# Editing a minibinder against a Thermoplasma ArsR-related protein

The target is the transcription regulator ArsR related protein from Thermoplasma, possibly a single domain of it.

Target sequence: MSHYISIMESSCKVIKLRSPDLSDYEDREKIVESLASKVRLAILDLMVEYGEVCTCELVPALGLSQPTITIHLSKLYEAGIIEKREVKKFTFYHINPRYSGIVESVLRLR

Starting binder sequence: VLARHKSGEKLSRADLEERAARIAELARREGVEVEIEAEEDLFEAIMQAWGYILRQRDKLSERTLREIRAIVMDVVDSQ

This is the structural model for those sequences.
Amino acid sequence: MSHYISIMESSCKVIKLRSPDLSDYEDREKIVESLASKVRLAILDLMVEYGEVCTCELVPALGLSQPTITIHLSKLYEAGIIEKREVKKFTFYHINPRYSGIVESVLRLR
Amino acid sequence: VLARHKSGEKLSRADLEERAARIAELARREGVEVEIEAEEDLFEAIMQAWGYILRQRDKLSERTLREIRAIVMDVVDSQ
């Protein structure tokens, strides 16, 4: 049995939407992308717990190679999520306080 | 629990020796033997000992690891 569906053409009275400039979102995109990794979230969780950490501590904590840890730290650093300080030949990383709120909110997701 | 050293004050050689001895004692209590000695760069020796202790972390309680780390970070902050 065939059914005819009568589709009334609606009169579209459209107020044109604002045209956002996508370049305005590039920094936020980098920040969100930097958080999209279970390894990087674990690194950040350790920084919340301990304040700051060095690469030497992350290797045994995560059971990952130092080159792999360095790649993840670089991604967080280039996004501005973490900051670093050097103490002699050791580099220590901490969460940029500007982003501590979003980092902690993401870490609380259930 | 050691009182945290004031930020920005430099620790003397004797202060570093005291902290190194405390780290070694805490590790020894849980079966990790580490000798922290250096003629010229005791800070480097402390950091190398921390790396070794972390590789032995399965032998140490979380409480002891946190206590050792607090001493290590107090030393780091003094540099």

All structures here are modeled, and the effects on binding are computed estimates that no experiment has tested.

## Helix 3 and the target's charged side chains

The first variant makes two edits in the binder's third helix, R66H and R69F. In the starting design, which serves as the reference, R66 forms a salt bridge with target E49. R69 lies against target Y50, hydrogen bonds to the backbone of Y50 and E52, and pairs with target E57.

There is reason to expect that these edits make binding much weaker. The variant has no reliable placement on the target, so its new contacts cannot be read. Losing positive charge opposite an acidic surface is a plausible cause, though this variant cannot apportion the damage between the edits.

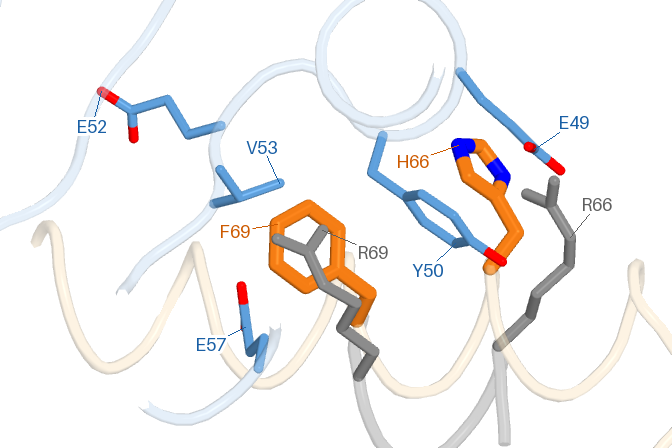
Binder edits R69F and R66H near target E49, Y50, E52 and E57, with old side chains in gray, new ones in orange and target residues in blue. In every panel, a dashed line is a polar contact in that particular model; the description keeps to bonds found in a majority of the models.

Farther along the helix, D77M replaces an aspartate that forms a salt bridge with target R85 but also sits close to the like charge of target E52. The predicted consequence is weakened binding, and the edit is dropped. Methionine only grazes R85. The salt bridge is apparently worth more than any relief from repulsion by E52.

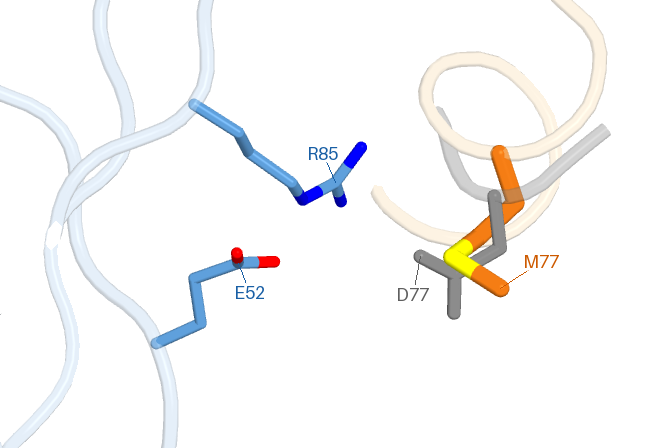
Binder edit D77M with target E52 and R85.

R69E reverses the charge of the arginine that engages target Y50, E52 and E57. Given this edit, the model would expect greatly diminished binding, and the reference stands. No dependable complex emerges. Glutamate cannot donate hydrogen bonds to backbone carbonyls, and it would face E57 with a like charge, so it probably fails at both of the arginine's polar jobs.

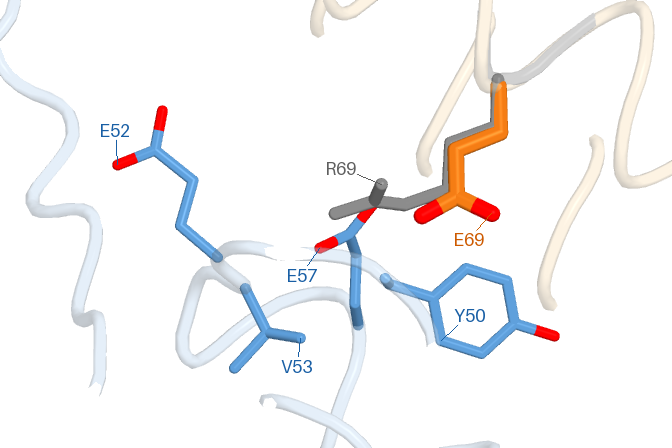
Binder edit R69E, laid onto the reference pose, with target Y50, E52, V53 and E57.

## The surface around target V87, F90 and F92

The next variant combines F43E and M73L. F43, in the binder's second helix, rests against target V87, K88 and F90, while M73 in helix 3 contacts target E52 and F92. With these edits, the binder will likely bind the target far worse, and neither is kept. Its position on the target becomes uncertain. A carboxylate would be a poor replacement for an aromatic ring against this largely nonpolar patch, but the leucine may contribute too.

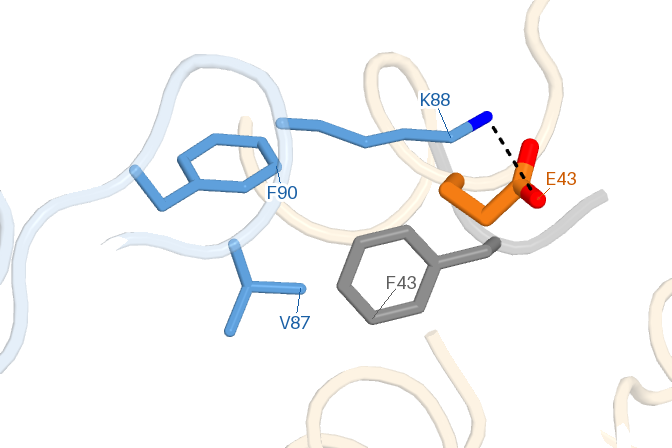
Binder edit F43E with target V87, K88 and F90.

V76I adds one carbon to a helix 3 valine that sits against target V87 and F92. Scoring this edit suggests much poorer binding, so the valine stays. Isoleucine still reaches F92 but loses V87, and binder M73 also loses its contact with F92. I read this as a close fit in which even a little extra bulk disturbs the neighboring packing.

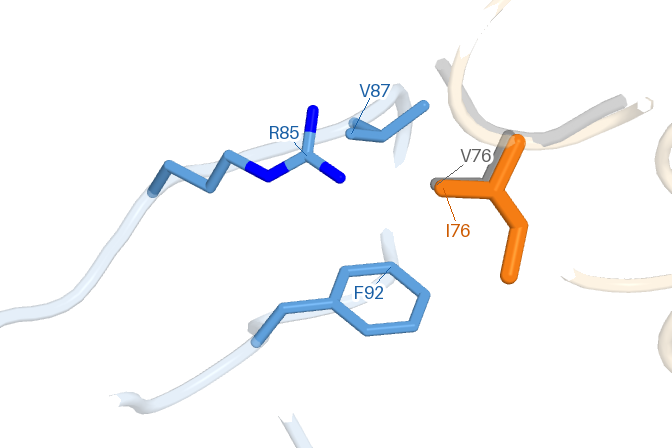
Binder edit V76I with target R85, V87 and F92.

## The face of helix 3 opposite target E52

R69E now appears together with D77N, changing both the binder arginine that pairs with target E57 and the aspartate that pairs with target R85. There is reason to expect far weaker binding, and the reference is unchanged. The model cannot settle on a bound arrangement. Since R69E does this alone, we learn little about asparagine at position 77, except that it does not rescue the charge reversal.

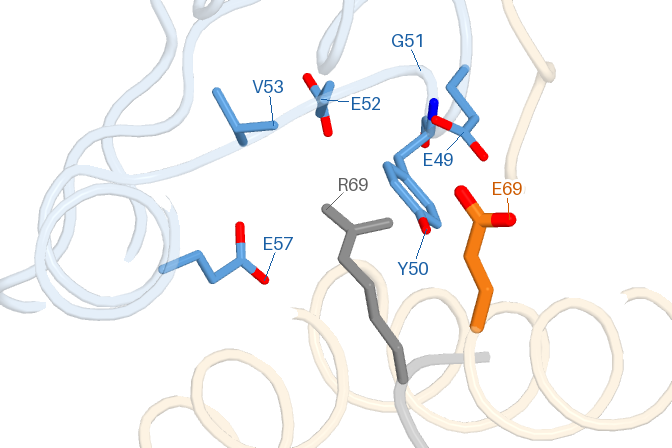
Binder edit R69E with target E49, Y50, E52 and E57 among the surrounding residues.

M73L is then made alone, replacing the methionine that touches target E52 and F92. The predicted consequence is weakened binding, and it is not carried forward. Leucine merely brushes E52 and no longer contacts F92, probably because its shorter, branched side chain lacks methionine's flexible reach. The loss is smaller than with F43E and M73L together, which suggests that F43E does harm of its own.

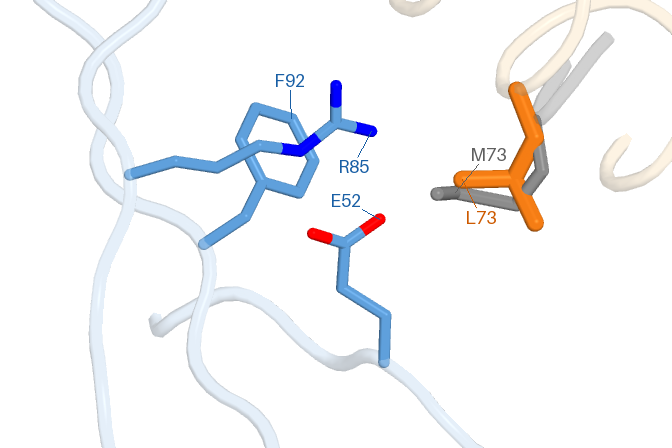
Binder edit M73L with target E52, R85 and F92.

R69F by itself puts an aromatic ring in place of the arginine that lies along target Y50 and bonds to the nearby backbone and E57. Given this edit, the model would expect sharply diminished binding, so R69 remains. Again there is no trustworthy pose. With both phenylalanine and glutamate faring so badly, the position appears to need arginine's positive charge and hydrogen bond donors. R69F also suffices to explain the first variant, leaving the effect of R66H unknown.

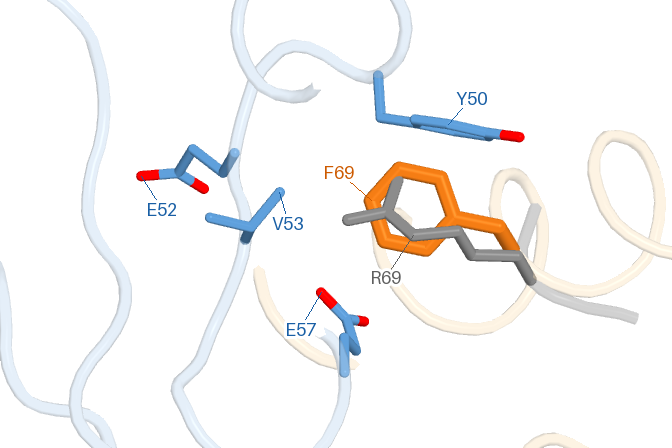
Binder edit R69F with target Y50, E52, V53 and E57.

## Helices 1 and 2 and their surroundings

L16I and R22Y both fall in the binder's first helix, where neither original residue makes steady contact with the target. If the binder is given this pair, it will likely bind the target better, and the variant becomes the reference. Neither new residue makes steady contact either, so the interface does not explain the gain. An effect on the binder's own fold is possible, and neither edit can be credited separately.

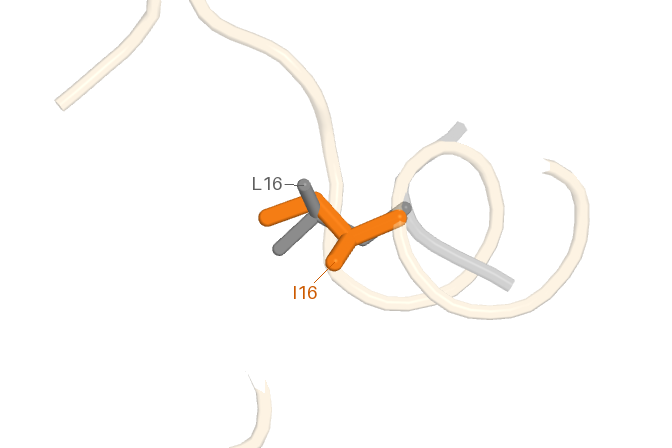
Binder edit L16I, with no target residue close enough to be drawn.

On that background, G51M gives a side chain to a helix 2 glycine that has no lasting contact with the target. Scoring the edit suggests better binding, and it joins L16I and R22Y in the reference. The methionine settles against target C56. A nonpolar side chain here probably fills space that glycine leaves empty, and replacing glycine may also steady the helix.

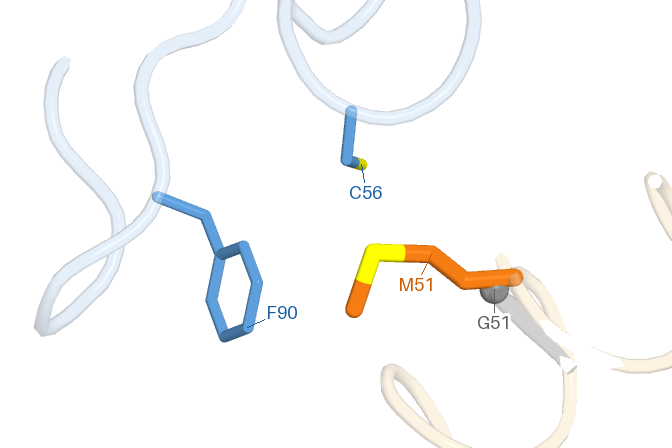
Binder edit G51M with target C56 and F90.

The following variant changes binder Y52 in helix 2 and binder E67 in helix 3, as Y52E and E67R. Neither original residue touches the target consistently. There is reason to expect that these edits make binding much weaker, and both are discarded. The complex can no longer be modeled with confidence. Lost target contacts cannot account for this; the edits might disturb how the binder's helices fit together, but we cannot tell which is responsible.

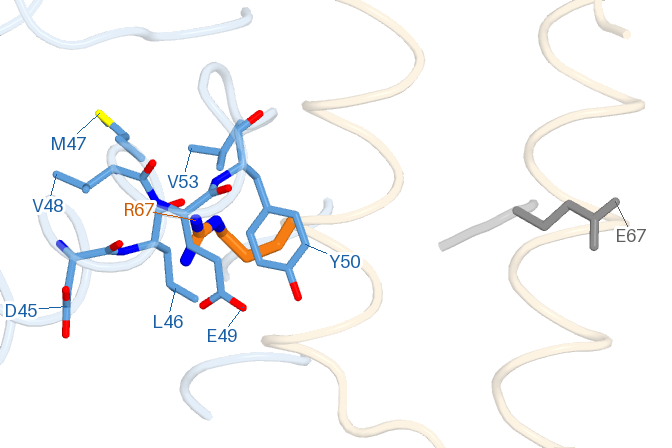
Binder edit E67R, laid onto the reference pose, with target D45 through Y50 and V53.

H5L, in a loop near the binder's N terminus, comes with D15Q in helix 1. Both original residues lack steady target contacts. The predicted consequence is preserved binding, with no gain to displace the reference. The replacements also stay off the target, consistent with these being tolerant positions outside the interface.

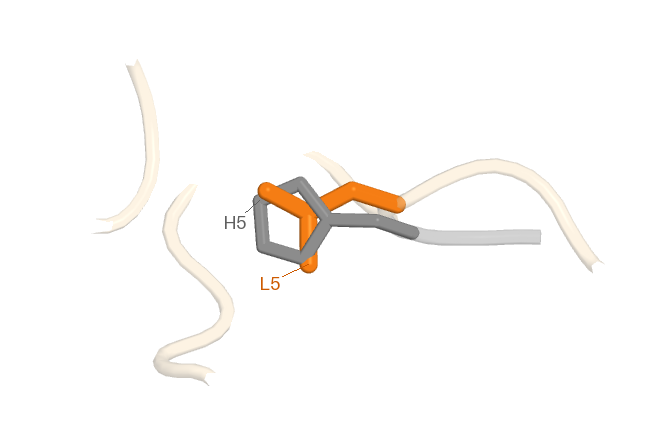
Binder edit H5L, with no target residue near enough to show.

## Helix 2 along target C56 to P60

R57H is paired with V76I. In the reference, binder R57 hydrogen bonds to the backbone of target P60, and V76 contacts target V87 and F92. Given these edits, the model would expect greatly diminished binding, and neither is adopted. Histidine makes no steady target contact, while I76 again keeps only F92 and binder M73 again loses F92. V76I produced a large predicted loss on its own, so the price of the missing hydrogen bond is unclear.

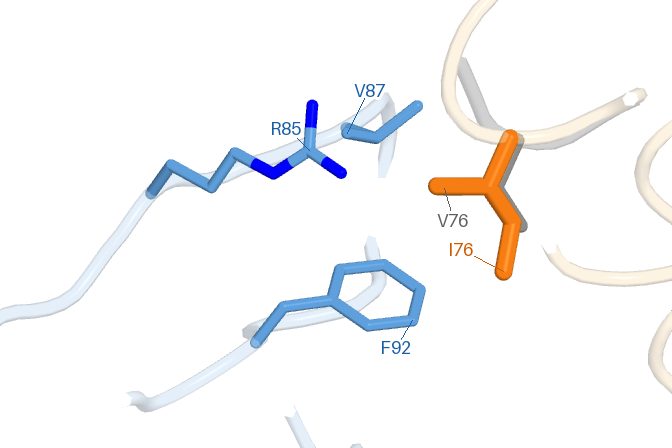
Binder edit V76I with target R85, V87 and F92.

D58A trims a binder aspartate in helix 2 that has no persistent target contact. With this edit, the binder will likely bind about as well as before, so the reference keeps D58. Alanine stays clear of the target too, and the charge here seems dispensable.

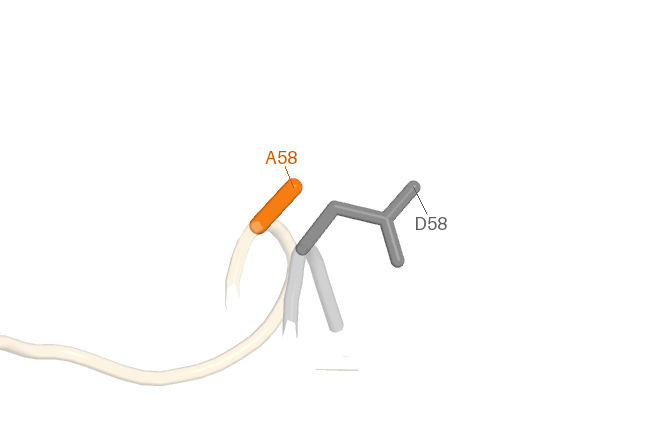
Binder edit D58A, with no target residue within drawing range.

W50R and R57M together replace two hydrogen bond donors in helix 2: binder W50 bonds to target E57, and binder R57 to the backbone of target P60. Scoring the pair suggests much poorer binding, and the reference holds. R50 forms a salt bridge with target E57, while M57 only skims P60. Elsewhere, binder M47 gains contact with target F92, and binder M73 with target E52.

New contacts, even a salt bridge, evidently need not add up to a better prediction. The loss of tryptophan's bulk or of the backbone hydrogen bond could outweigh them, but neither edit is tested alone.

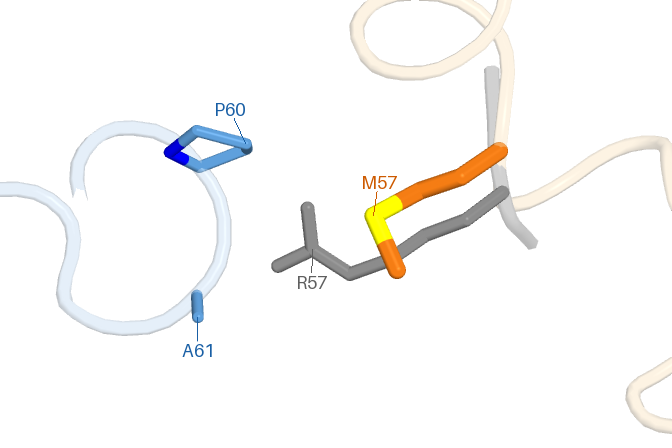
Binder edit R57M with target P60 and A61.

M51I swaps the binder methionine lying against target C56 for a branched side chain. There is reason to expect that this makes binding neither stronger nor weaker, and methionine is retained. Isoleucine contacts C56 as well, suggesting that nonpolar bulk matters more here than exact shape.

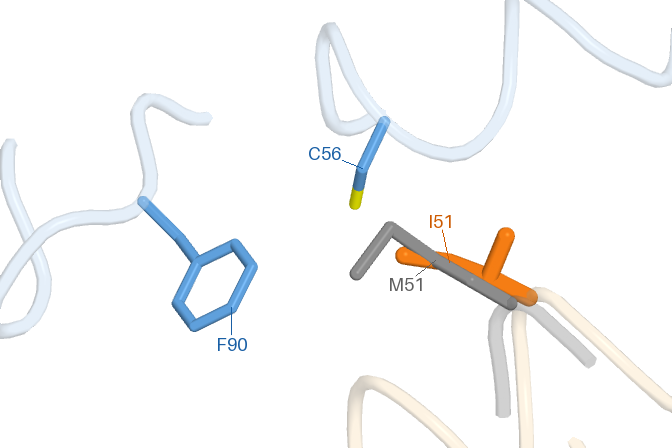
Binder edit M51I with target C56 and F90.

## The complex as a whole

The best design carries L16I, R22Y and G51M. It is predicted to bind better than the starting design, and its interface is modeled with confidence.

Final binder sequence: VLARHKSGEKLSRADIEERAAYIAELARREGVEVEIEAEEDLFEAIMQAWMYILRQRDKLSERTLREIRAIVMDVVDSQ

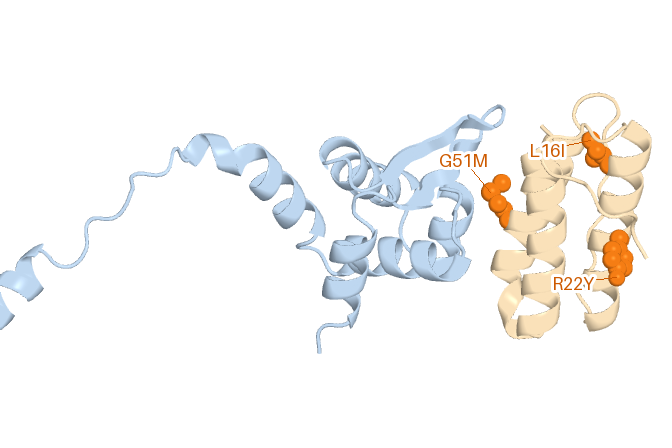
The whole final complex, with the target in pale blue, the binder in pale orange and side chains that differ from the start as orange spheres.

## What this target wants from a binder

The predictions favor arginine at binder position 69, where it lies against target Y50, hydrogen bonds to the E52 backbone and pairs with E57. Acidic or aromatic replacements there are best avoided. They also favor aspartate over methionine at position 77, opposite target R85, despite the nearby E52.

Against target V87, F90 and F92, the models prefer closely fitted nonpolar side chains: methionine over leucine at binder position 73, valine over isoleucine at 76 and, on less direct evidence, phenylalanine over glutamate at 43. Opposite target C56, position 51 does better with a nonpolar side chain than with glycine, and methionine and isoleucine serve about equally.

Binder W50, R57 and R66 supply polar contacts to target E57, P60 and E49 and are prudent to keep, although each was changed only alongside another edit. Binder D41 and E44 pair with target K88 and K89, and binder M47 and L54 add nonpolar contacts, but none of these was varied. Away from the contacts, the predictions favor keeping I16 with Y22 and avoiding Y52E with E67R, so even residues that do not touch the target deserve care.